The surface this binder covers is a stretch of helix, rich in leucine and serine, and the loops around it, which supply prolines and a few acidic side chains. It belongs to a eukaryotic protein, the probable ubiquitin-conjugating enzyme E2 W.

Here is the target: MTSRYAKRLQKELLDLKTNPPPCISITEGDNLDKWVIAVDGTEGSIYQGEHFKLQFKFSSGYPLDSPEVIFIGTPPIHPHIYSNGHICLSILYDNWSPALTVSSVCLSILSMLSGCTEKIRPTDDSKYVSRVLNKSPKEVRWMFHDDTV

And here is the starting minibinder, 64 residues long: SPSKKARLLSLFLVFAYILEKEMAKNDSKALRKQYRKVIRKAMKVGGLSEKEVKKLIRKKFGIR

Predicted starting complex, target first:
């Protein structure tokens, strides 16, 4: 019997394949608990012509539990994106809602990138990366200074 | 450049419209918050008021 979480993810996968948001395409979705999504820098943004990859990991508690969402490969240089691919965006953590989907999360990340005017890493990047090593960003206590990103 | 700003504005209007559709299906505080962030970005890029941005969304997507 297919679980409720599997049915939710299968529907989201179909929607992403048939009606992807702009600059978003799923590249690996065969596994119900790990997806890879291509994110292209929007025209007019400082990331135009750049290509990034997001990894979504889902637990059996999805969508009540948020997915683990990180950039893999070469993360964008952004004040809220760490060099290890971790993302300081509140909807991934304290402000997660089961009403959010992979598509709406990708839109939020793309919106954060598209609104950026300055390519810099977070000021605490090296300290953060050394402290967390290989731990999930969901195990981190985030402080969100500006809710406008 | 004006061309870059116009392309960014158009993308933010698309993002806002997609979020409006998601809110209609399953409204939540999280979706409304993300929608407001996208609206503010469109306002900034376009030099527009919130009312003007929402009018552009209706003009582009909502006439039927």
């Amino acid at each position: 019997m297919t679980s409720r979480y599997a049915k939710r993810l299968q529907k989201e996968l179909l929607d992403l394949k048939t009606n992807p948001p702009p600059c978003i395409s799923i590249t690996e979705g065969d596994n119900l608990d790990k997806w890879v999504i291509a994110v292209d820098g929007t025209e007019g943004s400082i990331y135009q012509g750049e290509h990034f990859k997001l990894q979504f990991k889902f637990s059996s508690g999805y969508p009540l539990d948020s997915p683990e969402v990180i950039f893999i490969g070469t993360p964008p240089i952004h004040p809220h994106i760490y060099s290890n691919g971790h993302i300081c965006l509140s909807i991934l953590y304290d402000n997660w809602s089961p009403a959010l989907t992979v598509s709406s999360v990708c839109l939020s990340i793309l919106s954060m990138l598209s609104g950026c005017t300055e390519k810099i890493r977070p000021t605490d990047d090296s300290k953060y990366v050394s402290r967390v090593l290989n731990k999930s960003p969901k195990e981190v206590r985030w402080m969100f200074h500006d809710d406008t990103v | 450049s004006p061309s870059k700003k116009a392309r960014l504005l158009s993308l933010f209007l698309v993002f806002a419209y997609i979020l409006e559709k998601e809110m209609a299906k399953n409204d939540s505080k999280a979706l409304r918050k993300q929608y407001r962030k996208v609206i503010r970005k469109a306002m900034k890029v376009g030099g527009l008021s919130e009312k003007e941005v929402k009018k552009l969304i209706r003009k582009k997507f909502g006439i039927r």

The binder meets this surface with two helices and the loop between them. Every structure and binding effect we will discuss is computed, and none is measured. Each design makes its replacements in the running best and is compared with it.

## Positions 4 and 8

Variant K4A+L8F is predicted to behave as a severely compromised binder. In the starting design, both positions lie in the binder's first helix, with Lys4 against the target's Gly44 and Leu8 against Gly44 and Ser45. The variant has no reliable placement on the target. Alanine may give up useful reach, or phenylalanine may crowd the loop, but we cannot separate the two.

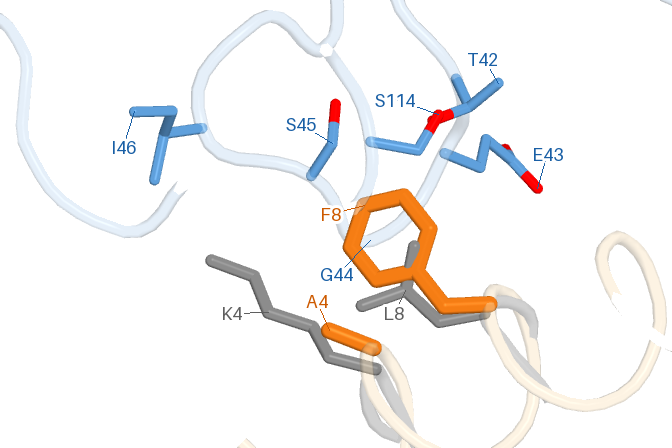
K4A+L8F laid onto the earlier pose near the target's Gly44 and Ser45, with old side chains gray, new ones orange and target residues blue. Each close-up shows one of several predicted models, with close polar atoms joined by dashes; the text follows the consensus of the predictions, so the two can differ.

## Glutamine at position 7

Under the R7Q variant, interaction with the target is expected to be strongly disfavoured. Arg7, in the binder's first helix, lies against the target's Glu43 and forms a salt bridge with it. Glutamine is polar but neutral, and with it the model finds no convincing pose. That suggests the charge matters.

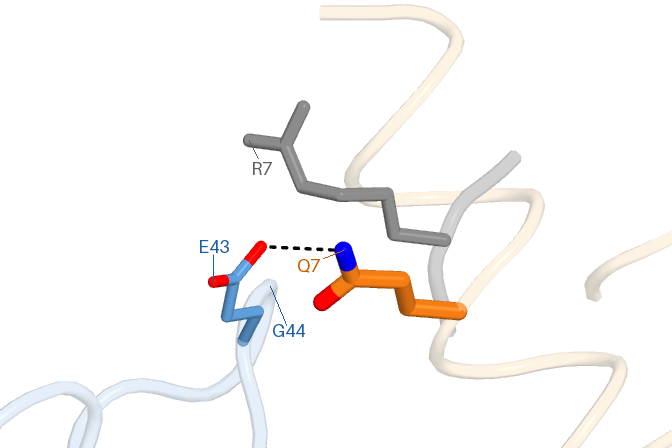
R7Q beside the target's Glu43 and Gly44.

## Position 34

Under Q34T, predicted affinity for the target goes down. From the binder's second helix, Gln34 touches the target's Ile91 and Ser108 and hydrogen-bonds to the serine. The variant's pose is uncertain, so we cannot read its contacts. Threonine can also hydrogen-bond, but it may be too short here, and its branching near the backbone suits a helix less well.

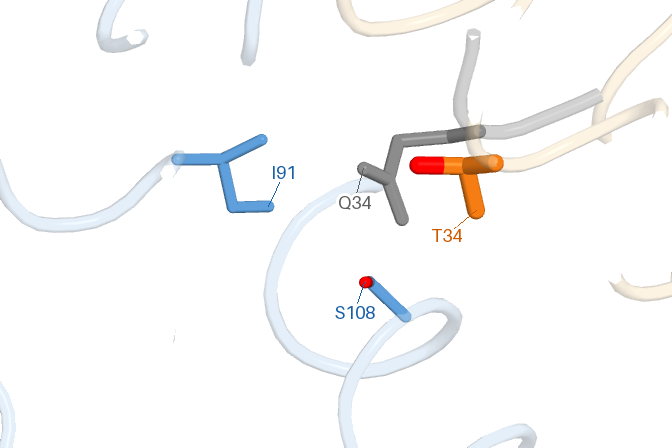
Q34T with the target's Ile91 and Ser108.

## Position 41

Due to K41R, the modelled interaction is greatly reinforced. Lys41, in the binder's second helix, rests on the target's Ser111 and Gly115 and hydrogen-bonds to the backbone of Thr148 and Val149, at the end of the chain. Arginine instead hydrogen-bonds to Ser111 and lies against both it and Met112, while the binder's Lys37 loses its packing on Val149.

The charge is the same, so the gain plausibly comes from arginine's broad, flat tip, which engages the target's helix and may find a steadier partner there than at the chain's end. We carry K41R forward.

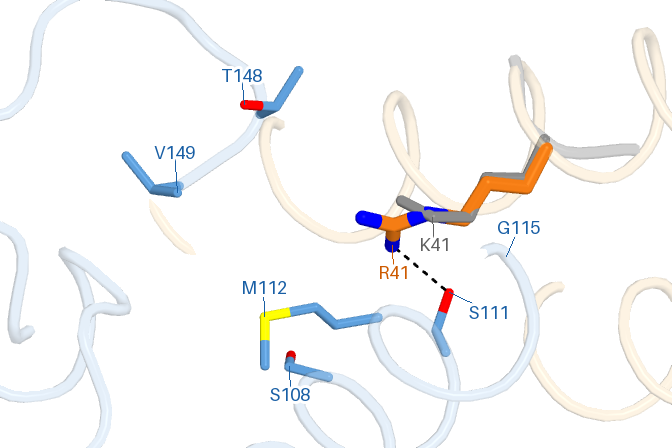
K41R among the target's Ser111, Met112, Gly115, Thr148 and Val149.

## Tyrosine at position 7

Variant R7Y is predicted to act as a much weaker binder. It removes the salt bridge from the binder's Arg7 to the target's Glu43, and no dependable pose emerges. Tyrosine offers a ring and a hydroxyl but, like glutamine, no positive charge, which is the simplest reading of both results.

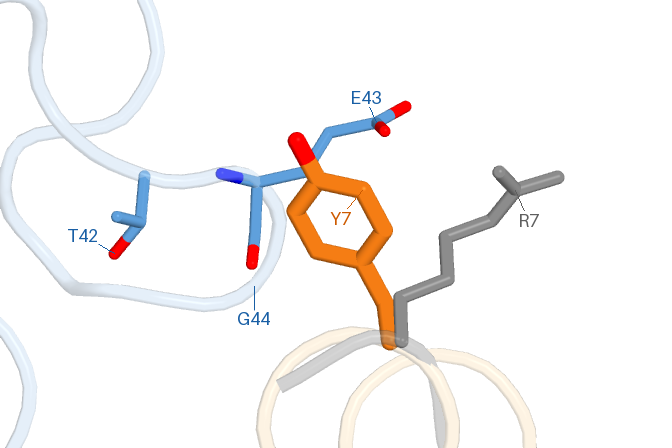
R7Y laid onto the earlier pose, near the target's Thr42, Glu43 and Gly44.

## Positions 8 and 31

With L8I+L31F, interaction with the target should be heavily disfavoured, according to the model. The binder's Leu8 only grazes the target in the running best, and isoleucine actually sits closer against Gly44 and Ser45. In the second helix, however, Leu31 rests on the target's Ala99 and Leu100, whereas phenylalanine just brushes Ala99 and Ser104.

The binder's Gln34 also comes away from the target's Ile91 and Ser108 and hydrogen-bonds to the backbone of Ser104. Perhaps the ring unseats the second helix, though neither replacement is tested alone.

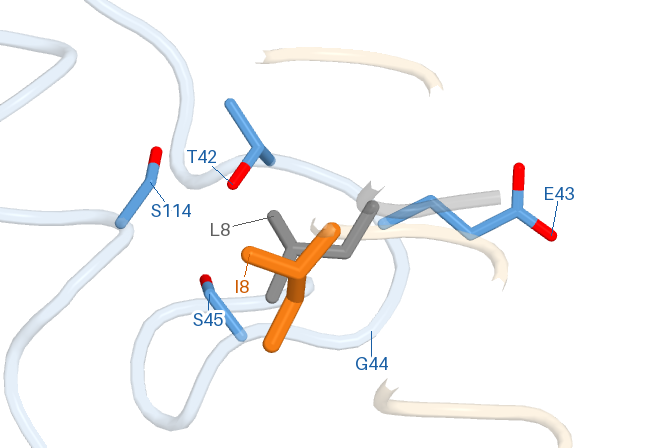
L8I beside the target's Gly44 and Ser45.

## Phenylalanine at position 18

Under I18F, computed affinity goes up. Ile18, in the binder's first helix, touches only the target's Leu107. Phenylalanine keeps that contact and reaches Pro20 and Pro21. Aromatic rings pack well against proline rings, which probably accounts for the gain.

Other contacts appear too: the binder's Leu11 meets the target's Glu43, its Phe15 meets Thr42, and its Glu22 hydrogen-bonds to Thr101. I18F joins K41R in the running best.

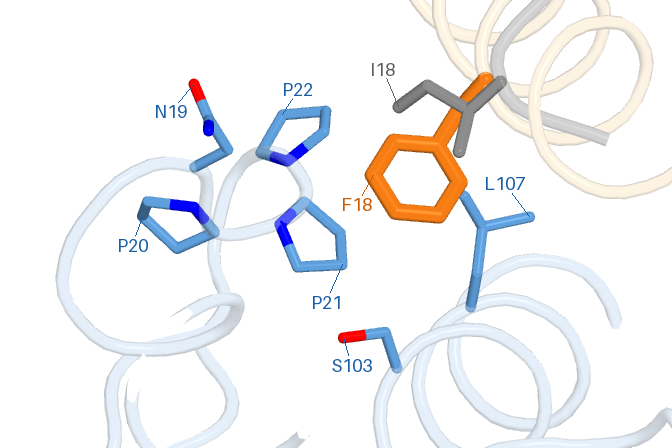
I18F with the target's Pro20, Pro21 and Leu107.

## Position 12

Due to F12H, the predicted interaction is badly undermined. Phe12, in the binder's first helix, covers the target's Ser111 and Ser114. Histidine keeps only Ser114, and the binder's Phe15 loses touch with the target's Thr42. Serines might seem to invite a polar partner, but this patch appears to prefer the larger, nonpolar ring.

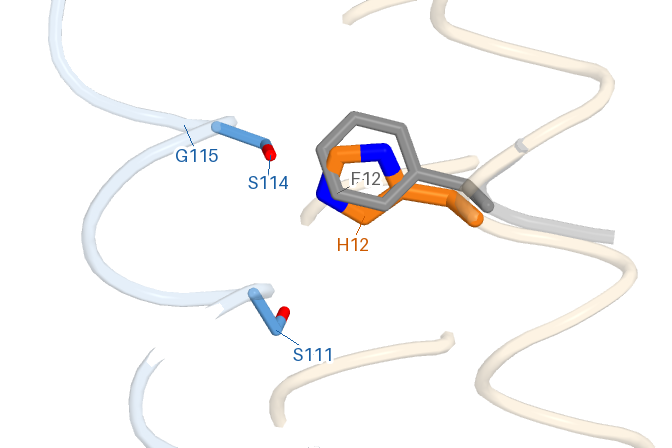
F12H near the target's Ser111, Ser114 and Gly115.

## Positions 15 and 26

Variant F15V+N26V behaves in the model as a poorer binder. Phe15, in the middle of the binder's first helix, spans the target's Pro22, Thr42, Leu107, Leu110 and Ser111. Valine reaches only Leu107. In the binder's loop, Val26 touches the target's Ala99 just as Asn26 does.

The binder's Leu11, Leu19 and Glu22 also lose their respective contacts with the target's Glu43, Leu107 and Thr101. An underfilled hydrophobic site at position 15 is a plausible cause, but the loop replacement may contribute.

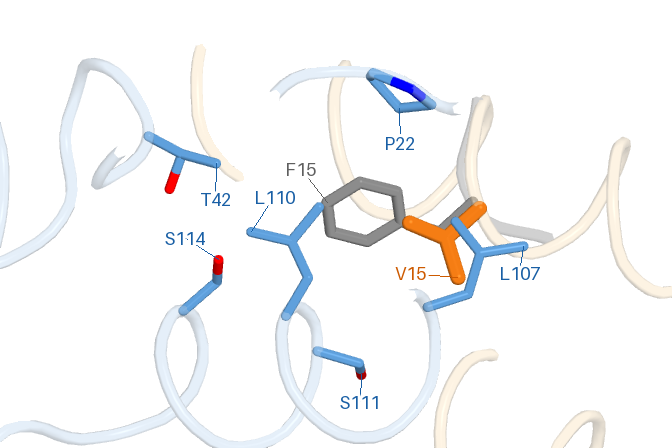
F15V among the target's Pro22, Thr42, Leu107, Leu110 and Ser111.

## Position 26

Under the N26L variant, interaction with the target is predicted to be sharply disfavoured. Leucine keeps asparagine's contact with the target's Ala99, so the local contacts do not explain this. Farther away, the binder's Arg7 and Leu11 stop packing against the target's Glu43. Asparagine tolerates backbone shapes that leucine and valine resist, so it may help the loop position the helices.

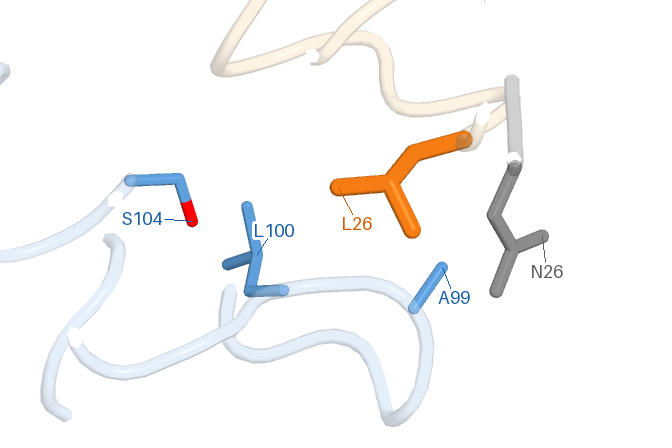
N26L near the target's Ala99, Leu100 and Ser104.

## Alanine at position 18

Under F18A, expected affinity goes down steeply. Alanine at this binder position still touches the target's Leu107 but gives up Pro20 and Pro21. Both isoleucine and alanine miss the prolines, and both do worse than phenylalanine, which supports the idea that this site rewards a ring spanning loop and helix.

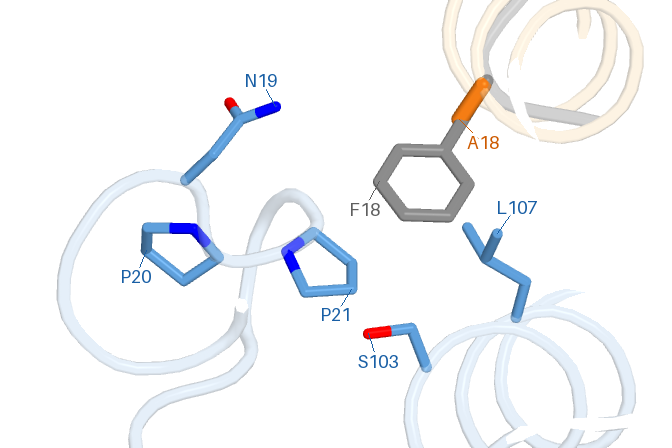
F18A with the target's Pro20, Pro21 and Leu107.

## Position 15

Due to F15Y, the computed interaction is seriously undermined. The binder's Phe15 sits among the target's Pro22, Thr42, Leu107, Leu110 and Ser111, and adding just a hydroxyl leaves the model unsure where the binder belongs. That group may lack room or a hydrogen-bond partner. Taken with the valine design, this suggests a snug, nonpolar site.

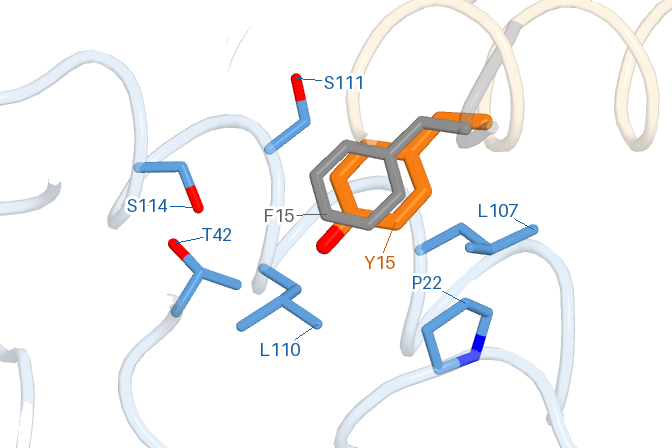
F15Y with the target's Pro22, Leu107 and Leu110.

## Positions 33 and 37

Variant K33N+K37Y is predicted to be a far poorer binder. Both positions are in the binder's second helix. Lys33 forms a salt bridge with the target's Asp147, while asparagine holds no lasting contact. Lys37 only skims the target's Asp147 and Val149, while tyrosine settles against Ser111 and Val149.

The binder's Gln34 and Arg41 gain hydrogen bonds to the target's backbone at Ser104 and Gly115. But its Phe15 leaves the target's Thr42 and Ser111, and its Glu22 loses the bond to Thr101. Lost charge or a disruptive ring could be responsible. Either way, new contacts do not guarantee a better design.

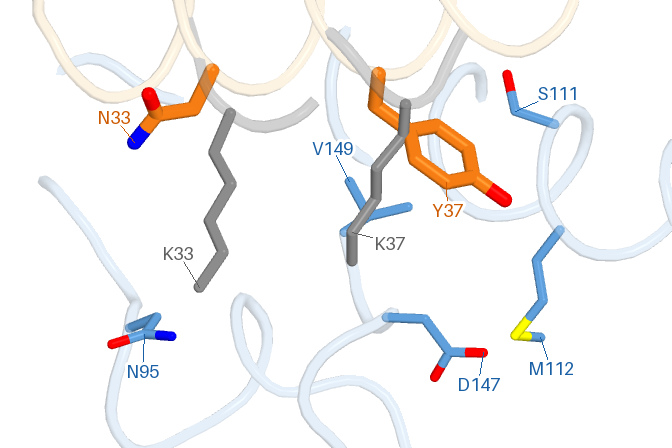
K33N+K37Y near the target's Ser111, Asp147 and Val149.

## Positions 7 and 34

With R7K+Q34E, the model expects interaction with the target to be favoured. The binder's Lys7 keeps arginine's packing and salt bridge with the target's Glu43. Its Glu34 keeps glutamine's contacts with the target's Ile91 and Ser108, including the hydrogen bond.

The unchanged contacts leave the gain unexplained, and we cannot credit either replacement alone. Notice, though, that lysine preserves the charge that glutamine and tyrosine lack at position 7, and glutamate preserves the reach that threonine lacks at 34. Both enter the running best.

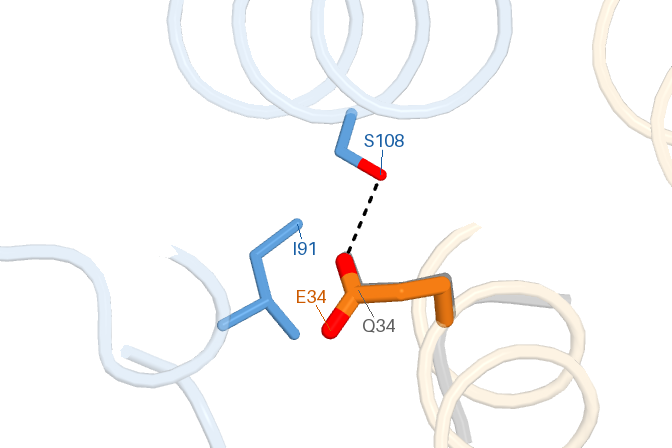
Q34E beside the target's Ile91 and Ser108.

## Position 31

Under L31M, predicted affinity holds about steady. The binder's Leu31 touches the target's Ala99 and Leu100, and methionine keeps only Leu100. The hydrogen bond from the binder's Glu22 to the target's Thr101 also disappears, with little apparent cost. A flexible hydrophobic chain seems adequate here, but with no clear gain, leucine stays.

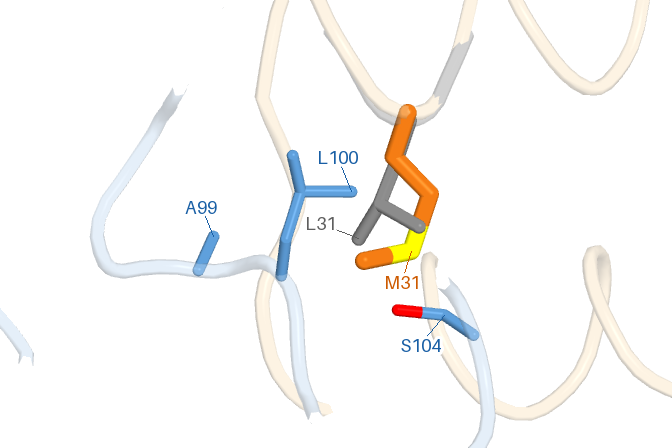
L31M near the target's Ala99 and Leu100.

## Positions 22 and 38

Due to E22L+V38Y, the interaction is predicted to be deeply undermined. Glu22, in the binder's first helix, hydrogen-bonds to the target's Thr101, and Val38, in the second, lightly touches Ser111. The variant yields no trustworthy pose. Leucine cannot make that bond, although the previous design loses it and fares about as well as the running best. Crowding by tyrosine is another possibility, and the pair leaves the cause open.

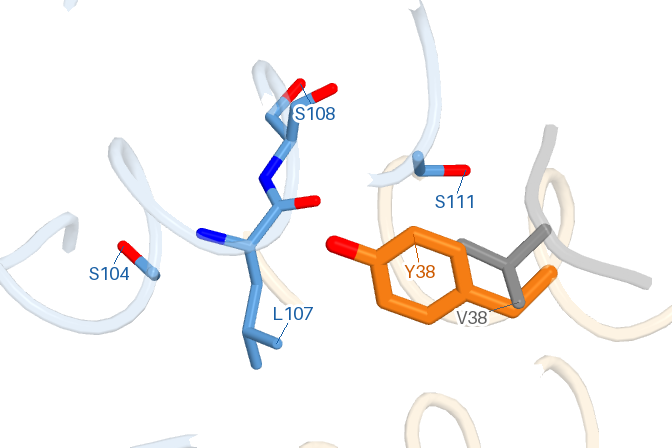
V38Y near the target's Leu107, Ser108 and Ser111.

## What this target wants

The best design overall carries R7K+I18F+Q34E+K41R. It is predicted to bind far better than the start, with a confidently modelled interface.

Here is its sequence: SPSKKAKLLSLFLVFAYFLEKEMAKNDSKALRKEYRKVIRRAMKVGGLSEKEVKKLIRKKFGIR

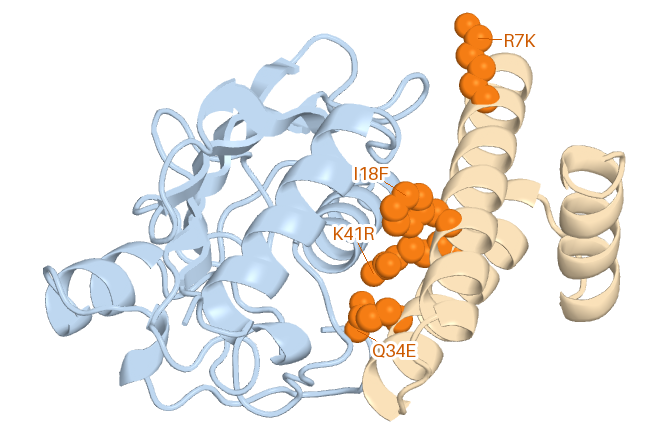
The final complex, with the target pale blue, the binder pale orange and side chains that differ from the start as orange spheres.

The predictions favour a nonpolar face on the binder's first helix, built around Phe12 over the target's Ser111 and Ser114, Phe15 among Pro22, Leu107 and Leu110, and Phe18 across Pro20, Pro21 and Leu107. Beside that face, they favour a positive charge at binder position 7, paired with the target's Glu43.

On the binder's second helix, they favour leucine or methionine at 31 against the target's Leu100, a long hydrogen-bonding side chain at 34 for Ser108, and arginine at 41 for Ser111 and Met112. The binder's loop does best with asparagine at 26.

They argue against shrinking the three phenylalanines, adding polarity at 12 or 15, neutralizing position 7, shortening 34 or putting a branched hydrophobic residue at 26. New rings at binder positions 8, 31, 37 and 38 also call for caution, although each appears only alongside another replacement.